# Editing a minibinder against FabZ

The target was FabZ from Lactobacillaceae, the 3-hydroxyacyl-[acyl-carrier-protein] dehydratase of bacterial fatty acid synthesis. The site for the 63-residue minibinder spanned strands, helices and loops, mixing hydrophobic side chains with charged ones.

Target sequence: MKPAVNDVIPQRYPFEMIDKFIDVQPGVSASAIKLISINEWFFANQTSSRLALPRPIMIEAMAQTGVAAILSIPENKGKNVFFGGIKNATFQDDFRPGDKLEFEVVMKKLKRNIGLGHGTIHRDGQSICEADLIFAVE

Starting binder: MKLELTIKSTDPRYPLILNPASKFTSDSDTGFTKEDLIQLARLLNPIKDEYNIEVELEEIEDN

All structures and binding changes here were computed, not measured. Each variant was built on the best design so far, called the reference, and every edit was to the binder.

## F32D

With F32D included, the binder was predicted to underperform the reference. This loop phenylalanine had rested against target R55, P56, I59, I86 and F91, whereas aspartate reached only P56. A small, charged side chain was probably a poor match for that largely hydrophobic patch.

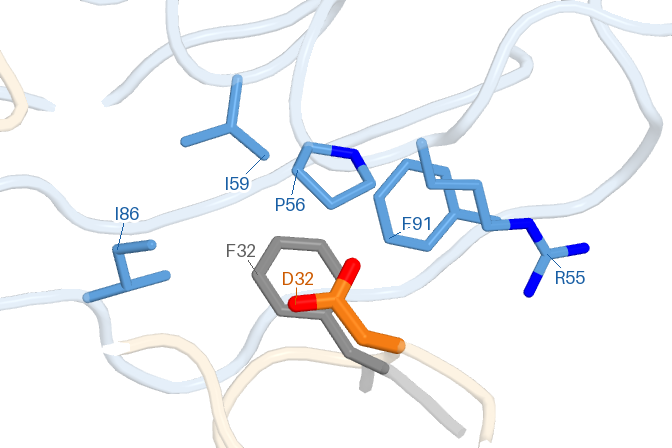
F32D beside target R55, P56, I59, I86 and F91, with the old side chain gray, the new one orange and target residues blue. Throughout, dashed lines are the polar contacts of just the one model drawn; some don't hold up in repeat predictions, and the text doesn't count them.

## Y14R

Y14R was expected to leave the binder better able to bind FabZ. The loop tyrosine had only grazed target Y13, but arginine hydrogen-bonded to that residue's backbone. Its long reach and multiple donors plausibly suited this target loop. The variant became the reference.

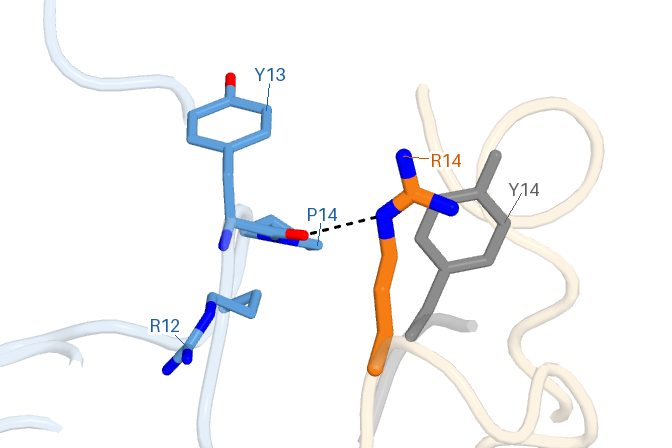
Y14R beside target R12, Y13 and P14.

## F32I and E35D

Judged against the reference, F32I with E35D diminished predicted binding. Isoleucine kept target P56 and F91 but lost R55, I59 and I86, and nearby binder D29 lost its salt bridge to target K87. Binder position 35, in the helix, had no lasting contact either way. That made F32I the likelier cause, though it was not tested alone.

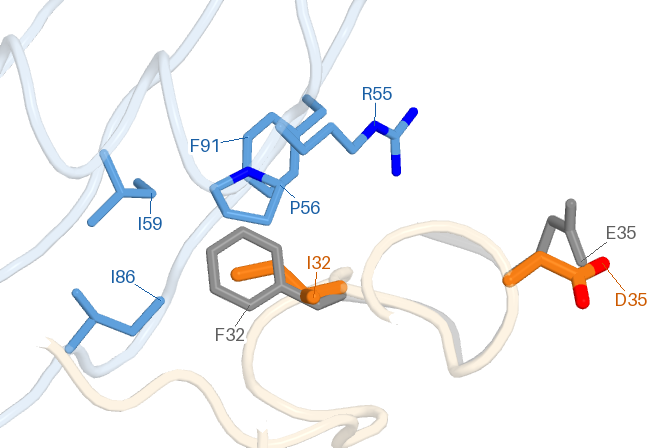
F32I and E35D, with target R55, P56, I59, I86 and F91.

## F32L

The computed effect of F32L was favorable for binding. Leucine held on to target R55, P56 and F91, while binder F24 took over the contacts with target I59 and I86. Binder N19 also gained a hydrogen bond to target N80.

Unlike isoleucine, leucine branches away from the backbone, which may have let it fit the patch while making room for binder F24. F32L joined Y14R in the reference.

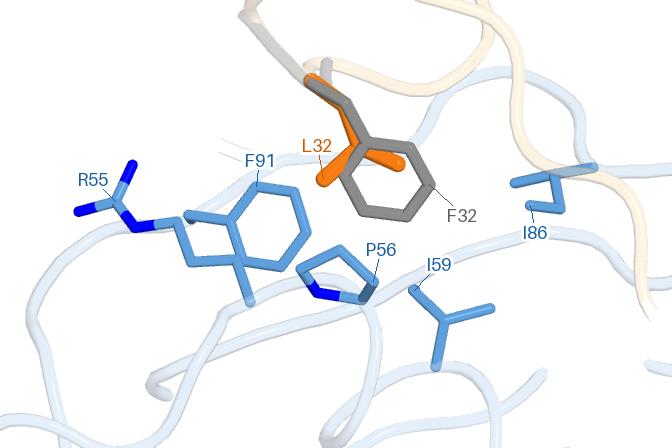
F32L beside target R55, P56, I59, I86 and F91.

## P20M

P20M rendered the modelled binder less sticky toward FabZ. Proline, in the binder's second strand, had leaned on target F82, while methionine found no stable partner. The bond from binder N19 to target N80 also disappeared. In this pose, a flexible side chain apparently could not replace the compact ring.

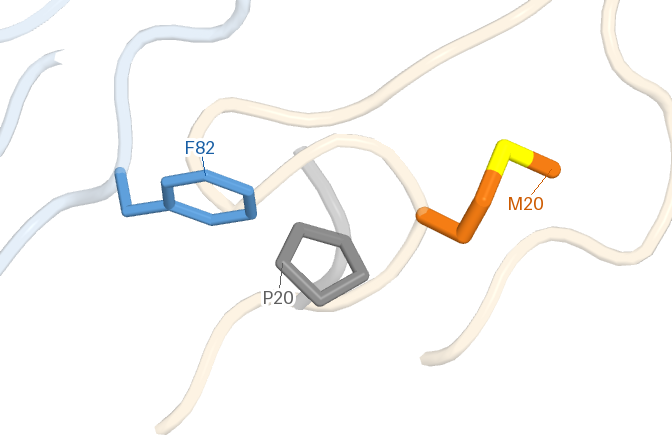
P20M beside target F82.

## L18I and P20M

Carrying L18I and P20M, the binder was predicted to fall short of the reference. At loop position 18, isoleucine kept target F83 and traded V67 for F82. Methionine again lacked a lasting contact, so the new packing did not appear to make up for losing the proline.

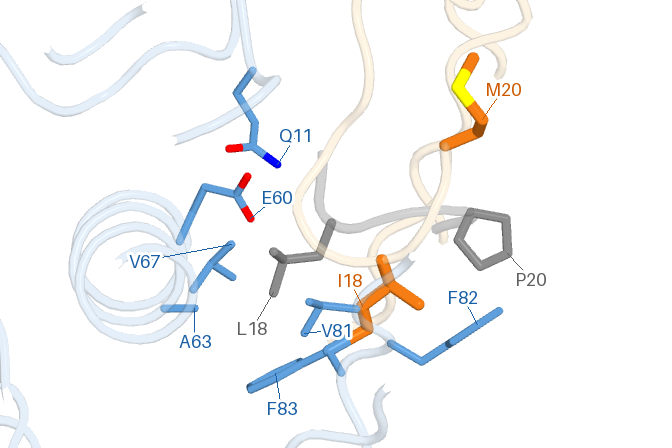
L18I and P20M, with target residues including V67, F82 and F83.

## N63D

The N63D variant was expected to bind about as well as the reference. Neither asparagine nor aspartate engaged the target steadily from the binder's C-terminus, which probably explains why the added charge mattered little. The edit was not kept.

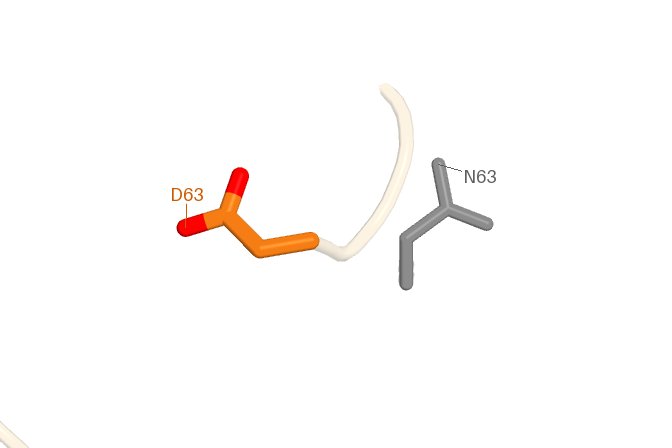
N63D, with no target residue near enough to draw.

## I17T

Compared with the reference, I17T brought essentially no change in predicted binding. The loop isoleucine had contacted target F15 and E60, with a backbone hydrogen bond to Q11. The smaller, more polar threonine retained only F15, suggesting that the other contacts were dispensable. The reference kept isoleucine.

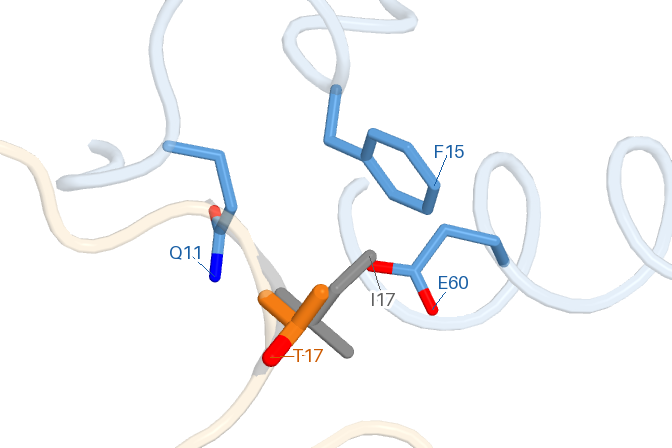
I17T beside target Q11, F15 and E60.

## P20M and S22A

The modelled effect of P20M with S22A was strongly unfavorable. Methionine again gave up target F82. Along the same binder strand, serine had hydrogen-bonded to target E60, which alanine merely brushed. Since P20M alone had cost less, the additional damage likely came from removing a hydroxyl that partnered the carboxylate.

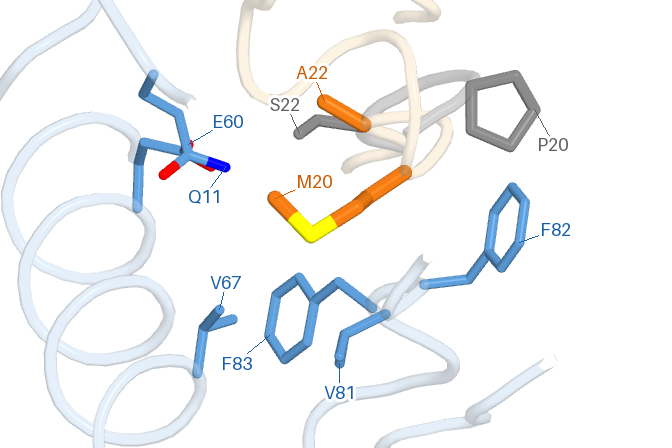
P20M and S22A, with target residues including E60, F82 and F83.

## P15W and G31F

Together, P15W and G31F made the binder far less sticky in the prediction. Proline had sat against target P10, whereas tryptophan only skimmed Q11, F15 and E60. Glycine had lightly touched target A89 and F91, and phenylalanine settled against A89.

The pose shifted, and binder L18 lost target F83. Either bulky replacement could have disturbed its loop, but their effects were not separated.

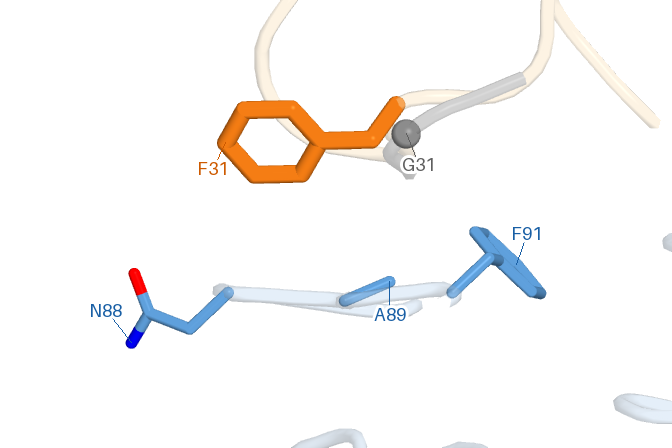
G31F beside target N88, A89 and F91.

## N19L

With N19L, the binder was predicted to track the reference closely. The strand asparagine had hydrogen-bonded to target N80, while leucine made only glancing contact with Q11 and V81. Several neighboring contacts vanished too, so the contacts did not explain the tolerance. The edit was left behind.

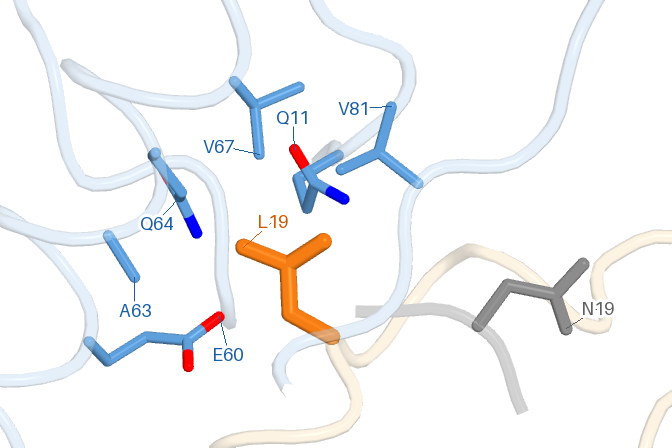
N19L near target Q11, V67 and V81, with the old binder laid onto the new pose.

## R14F

R14F was expected to leave the binder much less able to bind. Arginine's hydrogen bond to the backbone of target Y13 gave way to packing against target F15, and the pose moved. As with the original tyrosine, an aromatic ring seemed a poor substitute for arginine's bonding to this loop.

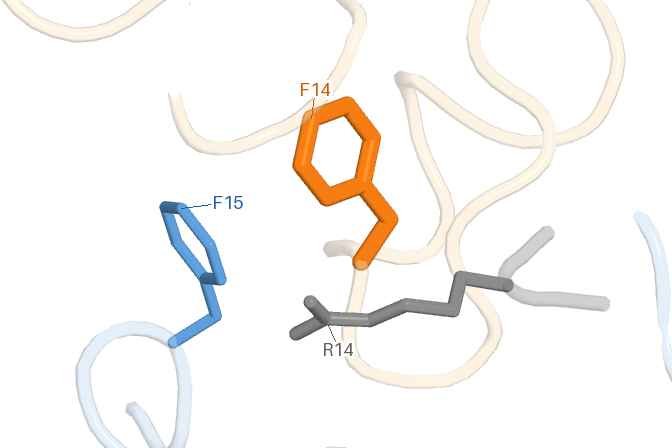
R14F beside target F15, with the old binder laid onto the new pose.

## L18I and L32F

Relative to the reference, L18I with L32F weakened computed binding. Isoleucine added target V81 and F82 to the existing V67 and F83 contacts. The restored phenylalanine reclaimed target I59 and I86, which binder F24 lost. Undoing the earlier gain from F32L may explain the decline, although L18I could have contributed. Both edited residues touched more of the target, yet the design fared worse.

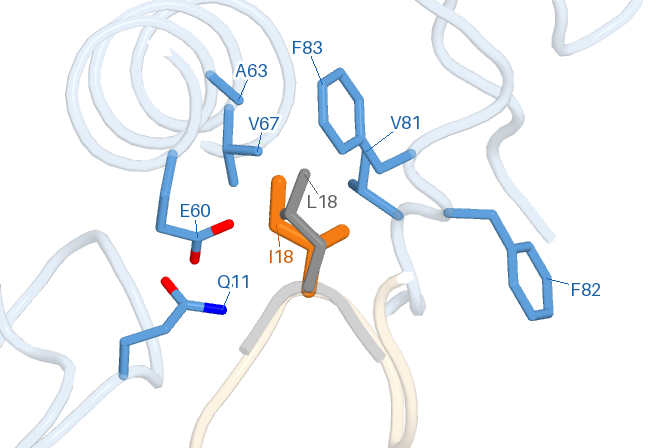
L18I with target residues including V67, V81, F82 and F83.

## L16G and P20M

The predicted effect of L16G with P20M was favorable. The loop leucine had lain against target F15, but in a shifted pose, glycine's backbone hydrogen-bonded to target N80. Position 20 left target F82, and methionine now nestled against F15 and E60. Binder S9 also reached target F15, while binder R14 bonded to the backbone of target P10, despite approaching the like-charged target R12.

Glycine may have freed the loop and vacated space for methionine. P20M alone had hurt and L16G was never tried alone, so the gain could be assigned only to the pair. Both entered the reference.

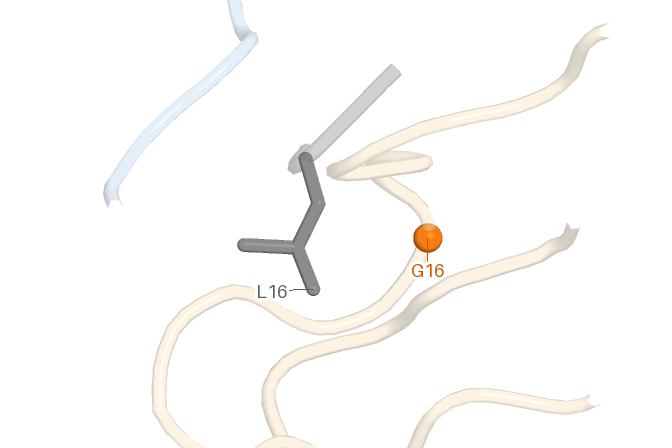
L16G, with the old binder laid onto the new pose and no target residue near enough to draw.

## F24Y

F24Y rendered the modelled binder far less sticky. Tyrosine preserved this strand position's packing against target P56, I59 and F83, and added a hydrogen bond to E60. Elsewhere, the bonds from binder R14 to target P10 and from binder G16 to target N80 were lost. Accommodating a hydroxyl in this hydrophobic spot may have cost more than its new bond returned.

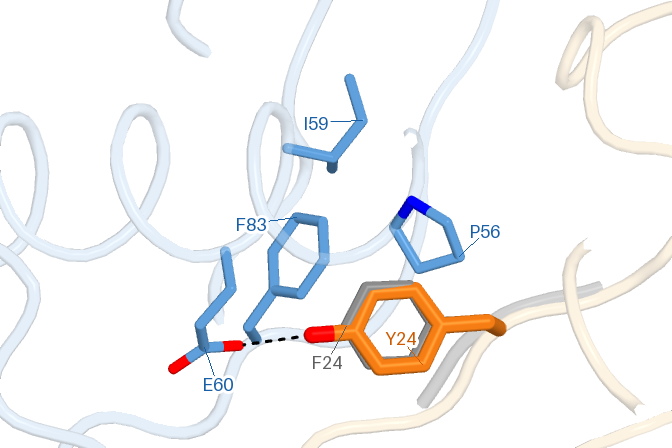
F24Y beside target P56, I59, E60 and F83.

## R14A

With R14A included, the binder was predicted to trail the reference by a wide margin. Arginine had bonded to the backbone of target P10 and lain along R12, whereas alanine contacted target F15. The pose shifted, and binder G16 lost its bond to target N80. Arginine had probably helped hold the binder's loop in place.

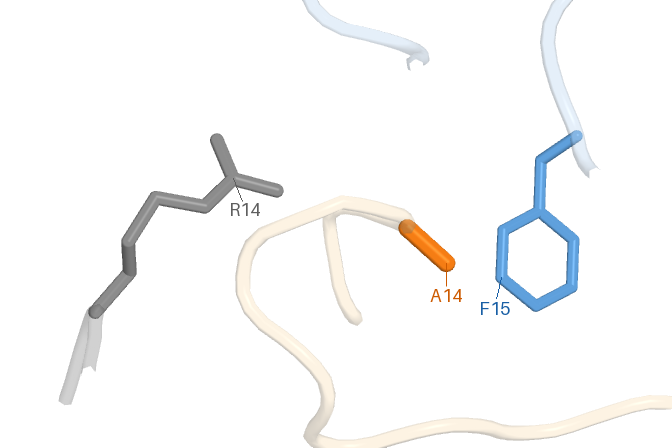
R14A beside target F15, with the old binder laid onto the new pose.

## The final design: Y14R, L16G, P20M and F32L

The best design carried these four edits. It was predicted to bind far better than the starting binder, with a confidently modelled interface.

Final binder: MKLELTIKSTDPRRPGILNMASKFTSDSDTGLTKEDLIQLARLLNPIKDEYNIEVELEEIEDN

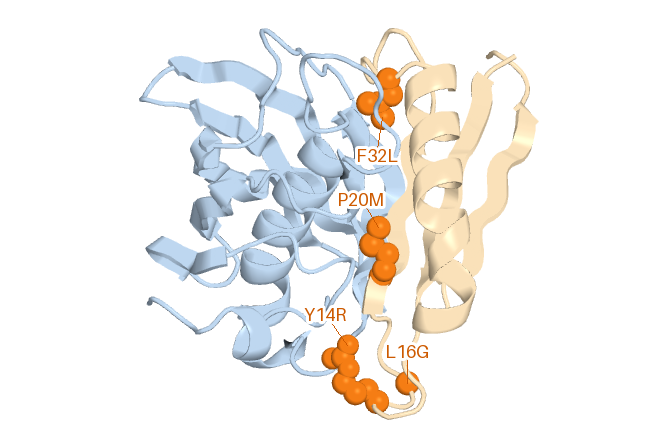
The final complex, with the target pale blue, the binder pale orange and side chains changed from the start as orange spheres.

## What FabZ wanted from a binder

The predictions favored arginine at binder position 14, reaching the backbone of the target's P10–Y13 loop. Around target P56, they preferred phenylalanine at binder position 24 and leucine at 32. They also favored serine at 22, facing target E60, and glycine at 16 paired with methionine at 20, which covered target F15.

Unedited positions supplied much of the remaining modelled interface. Binder A21 and K23 made backbone hydrogen bonds with target F83, as binder D29 did with target N88 and A89. The binder's helix laid L40, L43 and L44 against target W41.

The predictions disfavored aspartate at binder position 32, tyrosine at 24, and aromatics or alanine at 14. They also argued against removing the hydroxyl at 22, placing bulky rings at both 15 and 31, and introducing methionine at 20 without glycine at 16.